The target was a death domain-containing protein from Geodia barretti.

Target sequence: MFELWFTDESSVESSTAATSIPSASDAPLPAPPTPETKPLGIKDLFSVCSELVGVAHKWKKVGLALRLDPDLLDRIEAKKNDVEDNLSDTLKEWLKKSYDTESFGDPSWKLLVDAVAHRAGGKDRALAMEIAAKYDVPPPQ

Starting nanobody, numbered sequentially along its chain: QLQLVESGGGLVQAGGSMRLSCAASRNIRLHITGWHRQAPGKQRELVAKILFGVTDAADSVKGRFTISRDNTKNTVYLQMNSLKVEDTAVYYCAAFPLPIGRDYWGQGTQVTVSS

The two are predicted to dock like this:
């Protein structure tokens, strides 16, 4: 089921610097990304939409909790689309990094889980716990 | 139950075009819908999928195949352009209801691309 609809062909490059770096002993090599820190991108849009379909009616709260610009979310709302279309547009903007990534980190399952569970995001803790378990990231705080 | 019926397959020369249709027996707006294909002796593979208007396609067909959906007709389309012999396969329409459920599959339609 999951594998039939989602492929690894769009693999995210997580490699550290090559071993040919002459000064590797002067600083520790970066750790490989863990599941909680693995960056998501546009290739992951299907996955994030499918996990959040049950909270599509809270799309704007989710967008606010993901730290998207309220003016951007108002423009999405003004299109007068269904809530599911608004959710997908919101998550697309999030995956495009249309927020302060330096302060809040790159898109990740952990960020999504925390946003879904947060009061500002709709406080859907049960869904957040389910997603956290499925993608092997820490549960929401 | 959801029933899926493919149509539009057949024989086409390499470089040609073909459109597949998949008619659903009920509303599919809240389904991941799309097309898979299986060549003889090979595993079934995803060709293209659509959810709400978000589309994606396998790298081997990007730029040549376009998926679309008409929710008023409960129908999913696969426009196949610049066809190659390696596109020869049985093409299956599939749908997966969100948030959870089982996959529904059509019976398949043969696409044969001749050189």
């Amino acid at each position: 089921m999951f594998e039939l609809w989602f492929t690894d062909e769009s693999s995210v490059e997580s490699s550290t610097a090559a071993t040919s770096i002459p000064s590797a002993s002067d600083a520790p090599l970066p750790a490989p990304p863990t599941p909680e820190t693995k960056p998501l991108g546009i290739k992951d849009l299907f996955s994030v939409c499918s996990e959040l379909v049950g909270v599509a009616h809270k799309w704007k709260k989710v967008g606010l909790a993901l730290r998207l610009d309220p003016d951007l979310l108002d423009r999405i709302e003004a299109k007068k689309n269904d809530v599911e279309d608004n959710l997908s547009d919101t998550l697309k903007e999030w995956l495009k990094k249309s927020y302060d990534t330096e302060s809040f980190g790159d898109p990740s399952w952990k960020l999504l889980v925390d946003a879904v569970a947060h009061r500002a995001g709709g406080k859907d803790r049960a869904l957040a716990m389910e997603i956290a378990a499925k993608y092997d990231v820490p549960p929401p705080q | 139950q959801l029933q899926l019926v493919e149509s539009g397959g057949g024989l086409v020369q390499a470089g040609g075009s073909m459109r597949l249709s998949c008619a659903a027996s009920r509303n599919i707006r809240l389904h991941i819908t799309g097309w898979h294909r299986q060549a003889p002796g090979k595993q079934r593979e995803l060709v293209a999928k659509i959810l709400f208007g978000v589309t994606d396609a396998a790298d081997s067909v990007k730029g040549r195949f376009t998926i679309s959906r008409d929710n008023t007709k409960n129908t999913v389309y696969l426009q196949m352009n610049s066809l190659k012999v390696e596109d020869t396969a049985v093409y299956y329409c599939a749908a997966f209801p969100l948030p959870i459920g089982r996959d529904y599959w059509g019976q398949g339609t043969q696409v044969t691309v001749s050189s």

Nothing was measured at the bench: all structures and effects on binding were computed.

The first mutant, Gly53Asn in the binder's CDR2, was predicted to stabilize the complex greatly. Glycine had made no lasting contact, whereas asparagine lay against the target's Asp85 and hydrogen-bonded to its Ser88 and Asp89. A polar side chain able to donate hydrogen bonds probably suited this acidic stretch of helix. This became the working design.

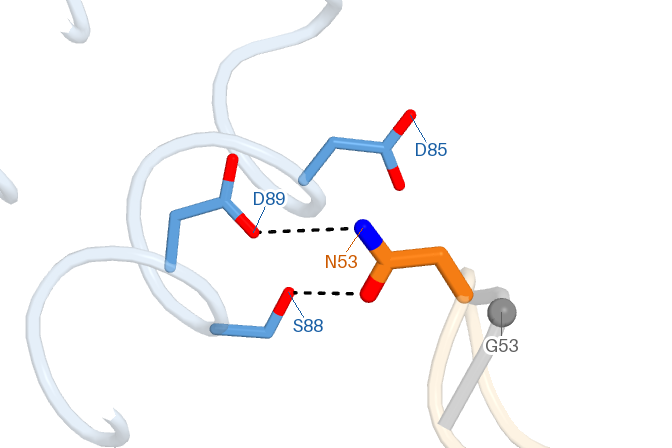
Gly53Asn beside target Asp85, Ser88 and Asp89, with the old side chain in gray, the new one in orange and target residues in blue. In every panel, a dashed line is a polar contact in that particular model; the text follows the consensus of the predictions, so the two can differ.

With Thr33Met/Asp56Glu/Asp103Ser, the modelled interaction was undermined, and the working design stood. Glu56 reached target Phe46 better than aspartate had, but position 33 lost its light touch on target Trp5, and position 103 its hydrogen bond to that residue. The binder's His36 and Lys49 also let go of the target backbone at Leu4 and Trp5. A looser hold on this loop may explain the loss, though no single replacement could be blamed.

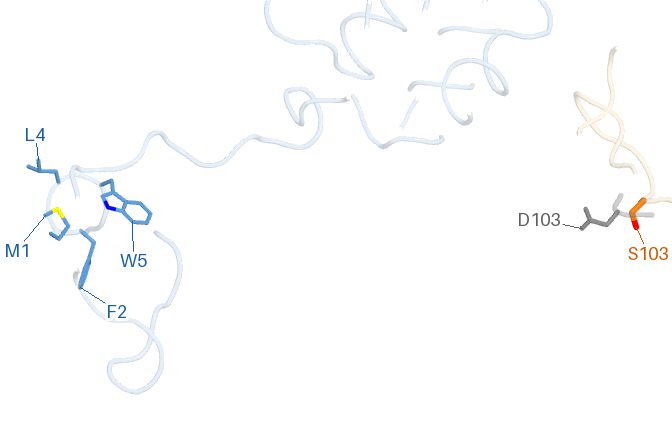
Asp103Ser with target Met1, Phe2, Leu4 and Trp5.

Leu30Asp/Gly34Lys/Asn53Arg was computed to be unfavorable for binding and was dropped. Arg53 formed salt bridges with target Asp85 and Asp89, but the binder shifted, and its His36 lost the bond to the target backbone. In CDR1, Asp30 gave up leucine's contact with target Glu84, perhaps through charge repulsion, while Lys34, like glycine before it, only grazed target Trp5.

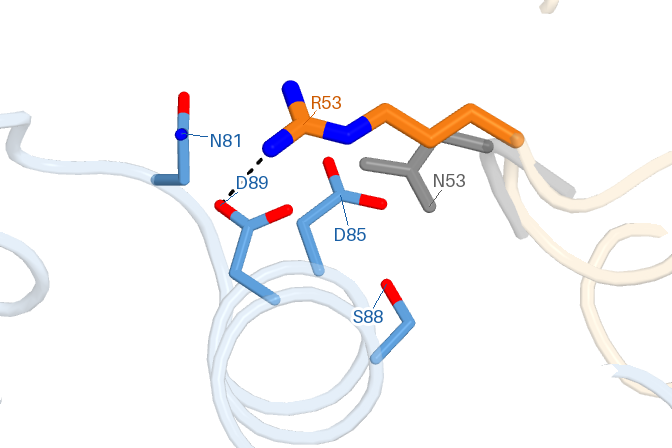
Asn53Arg with target Asn81, Asp85, Ser88 and Asp89.

In terms of predicted binding, Leu30His/Lys49Trp/Asp103Phe was a long step backward from the working design. The mutant could not be placed reliably on the target, so its contacts were unknown. Previously, Leu30 had rested on target Glu84, while Lys49 and Asp103 had hydrogen-bonded to target Trp5. Bulky rings in place of those polar groups may have disrupted the fit around the tryptophan.

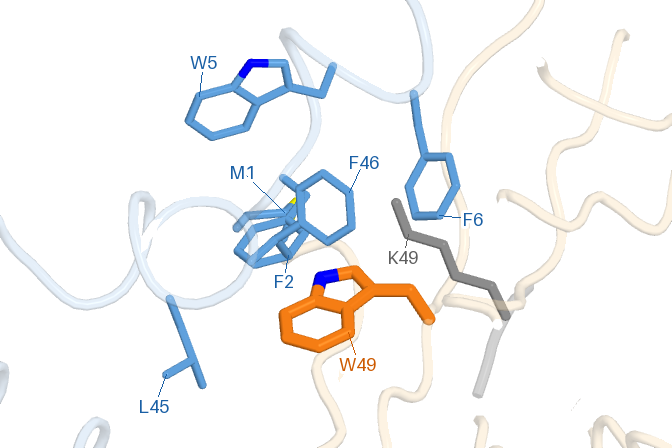
Lys49Trp with target residues including Trp5, Phe6 and Phe46.

The expected outcome of Phe96Tyr/Pro97Ser/Leu98Pro, in CDR3, was a more stable complex, and all three were carried forward. Tyr96 kept an aromatic ring against target Trp5 while trading the target's Phe2 for Met1. Position 97 remained out of steady contact, and Pro98 merely brushed target Ser50, where leucine had leaned on both Ser50 and Val53. Elsewhere, binder Leu30, Phe52 and Trp105 gained contacts with target Val53, Cys49 and Leu4, respectively, so the benefit may have come from how the whole binder settled.

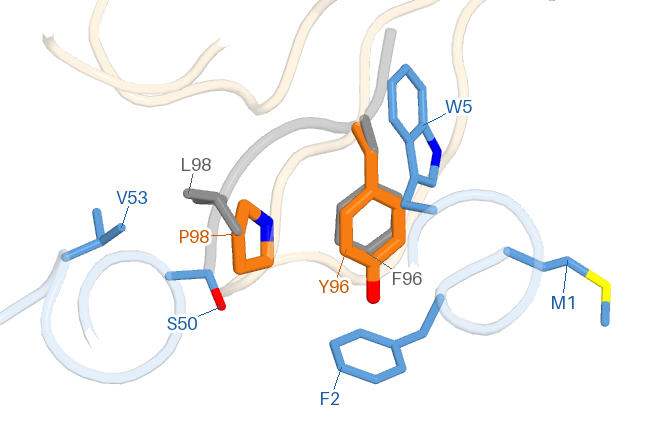
Phe96Tyr/Leu98Pro with target Met1, Phe2, Trp5, Ser50 and Val53.

Due to Gly34Ser/Asn53Val/Ala94Leu, the predicted interaction was severely undermined, and the mutant was set aside. No trustworthy bound arrangement emerged. Valine could not supply asparagine's side-chain hydrogen bonds to target Ser88 and Asp89, and enlarging the binder's Gly34 and Ala94 might have crowded their neighbor, target Trp5. These possibilities could not be separated.

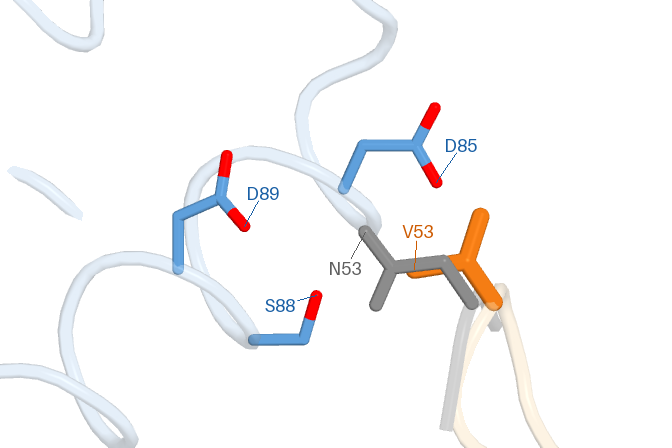
Asn53Val with target Asp85, Ser88 and Asp89.

Tyr96Asp, on its own, was predicted to be highly unfavorable for binding and was not kept. Aspartate still touched target Met1 and Trp5, but binder Ile32 lost target Phe6, and binder Asp103 lost its hydrogen bond to Trp5. A small carboxylate, costly to remove from water, was presumably a poor substitute for a broad aromatic face among these nonpolar groups.

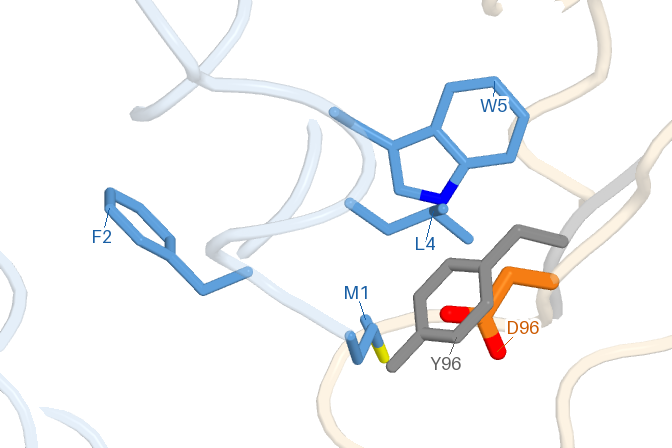
Tyr96Asp with target Met1, Phe2, Leu4 and Trp5.

For computed binding, Arg29Gln/Gly34Asp/Tyr96Phe fell far behind the working design. Arg29's salt bridges to target Asp82, Glu84 and Asp85 gave way to glutamine's hydrogen bonds with Asp82 and Glu84. Meanwhile, target Trp5 slipped away from binder positions 32, 34, 36 and 96. Since Phe96 had contacted it in earlier designs, the new charge at 34 was a plausible culprit, though it was never tested alone.

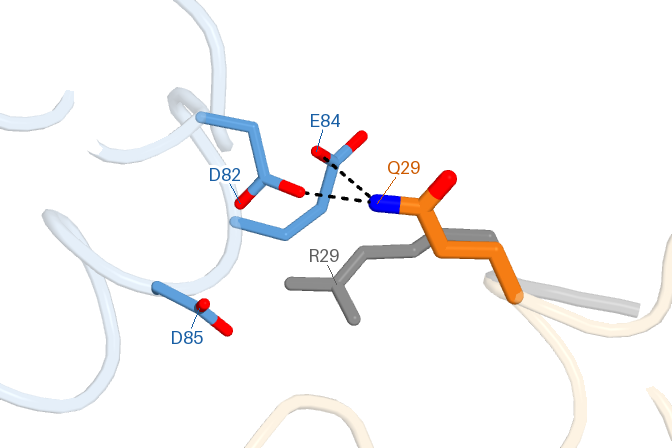
Arg29Gln with target Asp82, Glu84 and Asp85.

Leu30Lys/Asp56Glu/Arg102Glu stabilized the modelled complex and became the working design. Lys30 kept leucine's contact with target Val53 but not with Glu84, which also lost its salt bridge to binder Arg29. The longer Glu56 lay against target Phe46, which aspartate had only skimmed, and position 102 had no lasting contact before or after. These mixed changes did not clearly explain the gain.

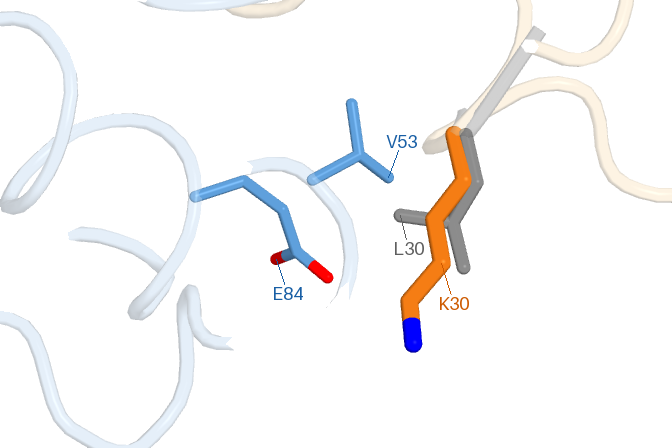
Leu30Lys with target Val53 and Glu84.

With Asp103Ser alone, the predicted interaction was essentially undisturbed, and aspartate stayed. Serine hydrogen-bonded to target Trp5 as aspartate had, suggesting that this CDR3 position did not need a negative charge. It also cautioned against blaming serine alone for the second mutant's decline.

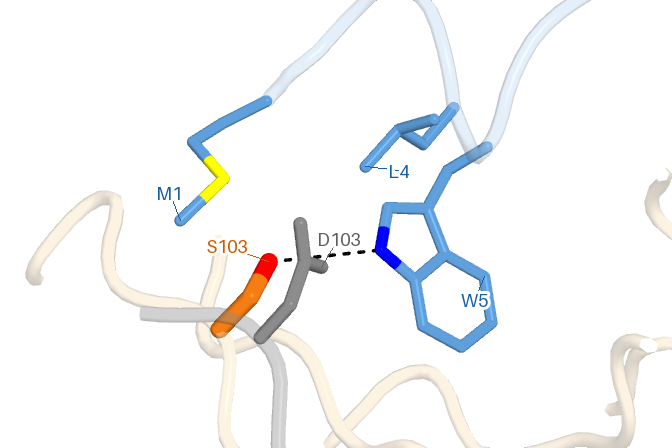
Asp103Ser with target Met1, Leu4 and Trp5.

Arg29Ser/Pro99Leu/Gly101Lys was computed to be favorable for binding and was adopted. Previously unengaged CDR3 positions joined the interface: Leu99 made a hydrophobic contact with target Val53, and Lys101 formed a salt bridge with target Glu130. Ser29 surrendered arginine's bridge to target Asp82 and scarcely reached Glu84, but binder Lys30 now paired with that glutamate. Together, the gains apparently outweighed the loss.

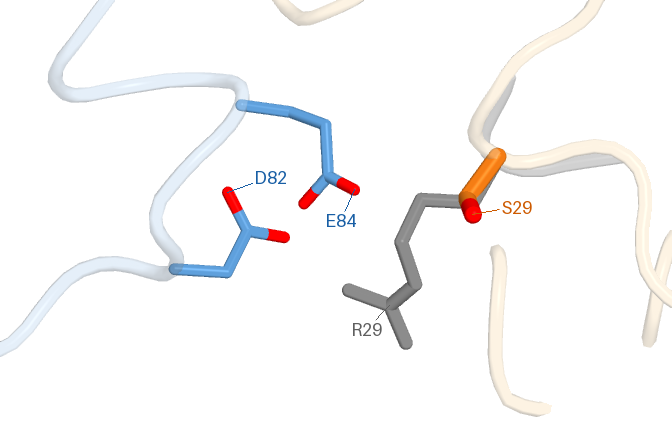
Arg29Ser with target Asp82 and Glu84.

In predicted binding, Lys49Phe was a large step back from the working design. Phenylalanine still sat against target Trp5 and Phe46, but it could not reproduce lysine's hydrogen bond to the Trp5 backbone, and binder Asp103 lost its bond to Trp5 too. Even among aromatic neighbors, this CDR2 position seemed to need lysine's combination of a flexible nonpolar stem and a hydrogen-bonding tip.

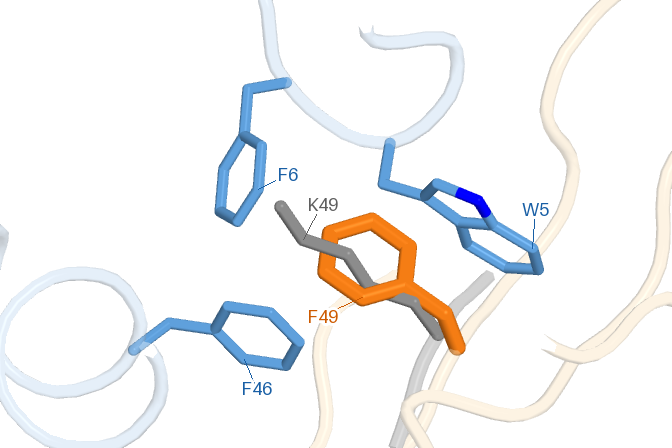
Lys49Phe with target Trp5, Phe6 and Phe46.

The computed outcome of Ile32Val/Val54Asp/Pro98Glu was a much less stable complex, so none was retained. The shorter Val32 held target Trp5 but lost Phe6 and Phe46. Asp54 gained a hydrogen bond to target Ser88 and a salt bridge to Lys92, yet put a charge against the target's nonpolar Leu45 and Phe46, where valine had been. Glu98 left target Val53 for Ser50 and paired with target Lys134, but approached the like-charged Glu51. The new polar bonds probably failed to repay the lost packing and awkwardly placed charges.

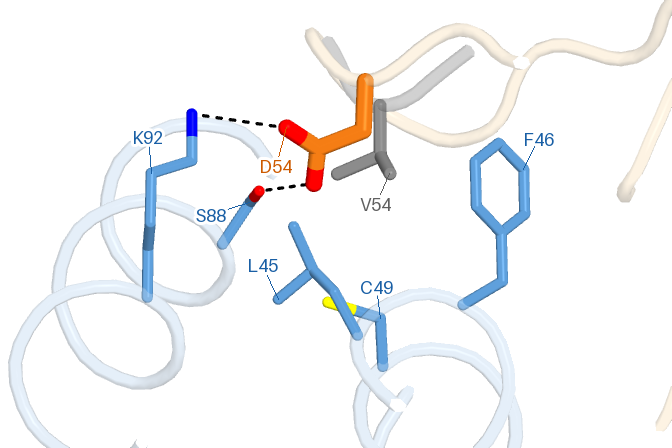
Val54Asp with target Leu45, Phe46, Cys49, Ser88 and Lys92.

Under Ser29Arg/Lys30Leu/Thr33Met, the modelled interaction held about steady, and the working design was unchanged. Arg29 regained salt bridges to target Asp82 and Glu84, while Leu30 touched target Val53 and Glu84 without lysine's charge pairing, so the changes may have offset each other. Met33, like threonine, only brushed target Trp5. Binder Asp103 lost its hydrogen bond to Trp5 with no evident net cost.

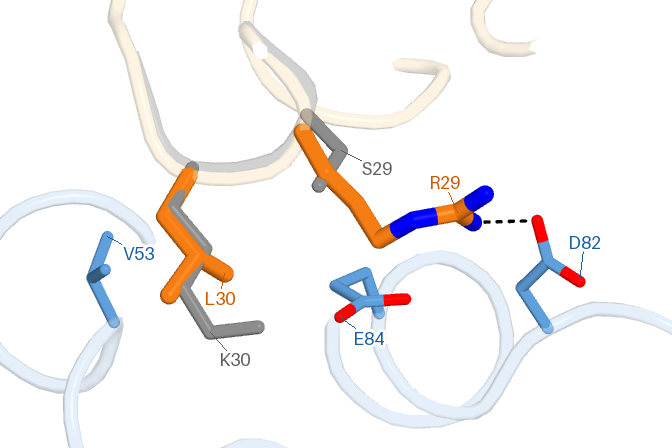
Ser29Arg/Lys30Leu with target Val53, Asp82 and Glu84.

Asn53Arg, by itself, was predicted to be roughly neutral for binding, and asparagine remained. Arginine stayed against target Asp85 and exchanged asparagine's hydrogen bonds to the target's Asp85 backbone, Ser88 and Asp89 for a salt bridge with Asp89. Either way of engaging this acidic patch seemed to serve. The earlier decline with Arg53 may therefore have come from its companions, although the surrounding design had since changed.

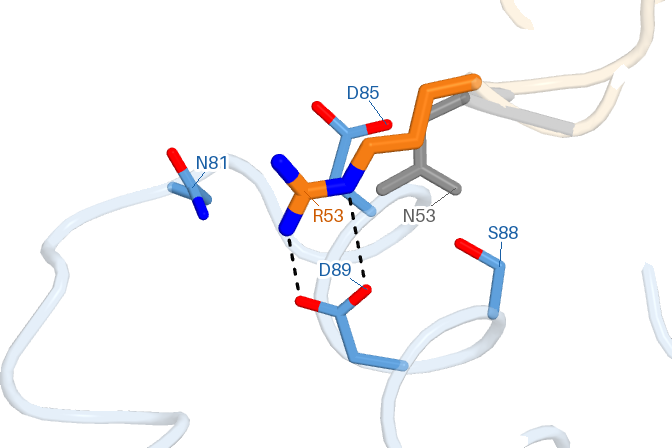
Asn53Arg with target Asn81, Asp85, Ser88 and Asp89.

The best design overall was thus the eleventh mutant, which was predicted to bind far better than the starting nanobody. It combined Gly53Asn, Phe96Tyr/Pro97Ser/Leu98Pro, Leu30Lys/Asp56Glu/Arg102Glu and Arg29Ser/Pro99Leu/Gly101Lys.

Final sequence: QLQLVESGGGLVQAGGSMRLSCAASRNISKHITGWHRQAPGKQRELVAKILFNVTEAADSVKGRFTISRDNTKNTVYLQMNSLKVEDTAVYYCAAYSPLIKEDYWGQGTQVTVSS

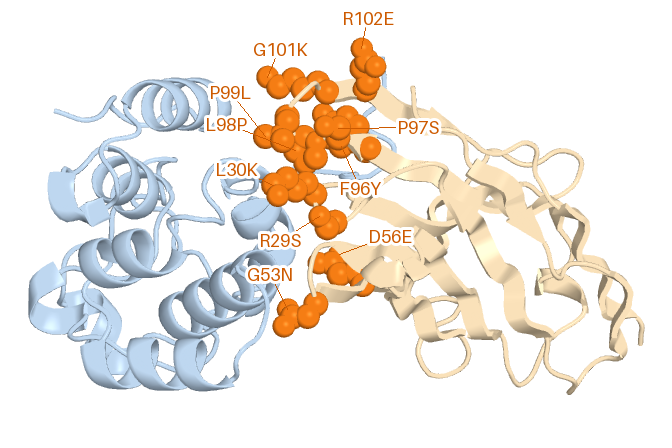
The whole final complex, with the target in pale blue, the binder in pale orange and side chains that differ from the start as orange spheres.

Taken together, the predictions favored a binder that enclosed target Trp5 and covered the target's Phe46 and Val53. The clearest preferences were for an aromatic ring at binder position 96 and lysine at 49, which joined binder His36 in holding the target backbone. The binder's Ile32, Leu51, Phe52, Val54 and Leu99 supplied nonpolar packing, though their individual worth was not isolated, and position 103 accepted aspartate or serine.

At the target's acidic surface, the predictions favored hydrogen-bond donors and positive charge, above all asparagine or arginine at binder position 53, facing target Asp85 and Asp89. Grouped replacements gave more tentative support to a basic residue at binder 29 or 30 near target Glu84, and to lysine at 101 near target Glu130. The predictions argued against aspartate at binder 96 and an aromatic ring at 49 and, less directly, against enlarging binder Gly34 or Ala94, shortening Ile32, or putting valine at 53 or a charge at 54.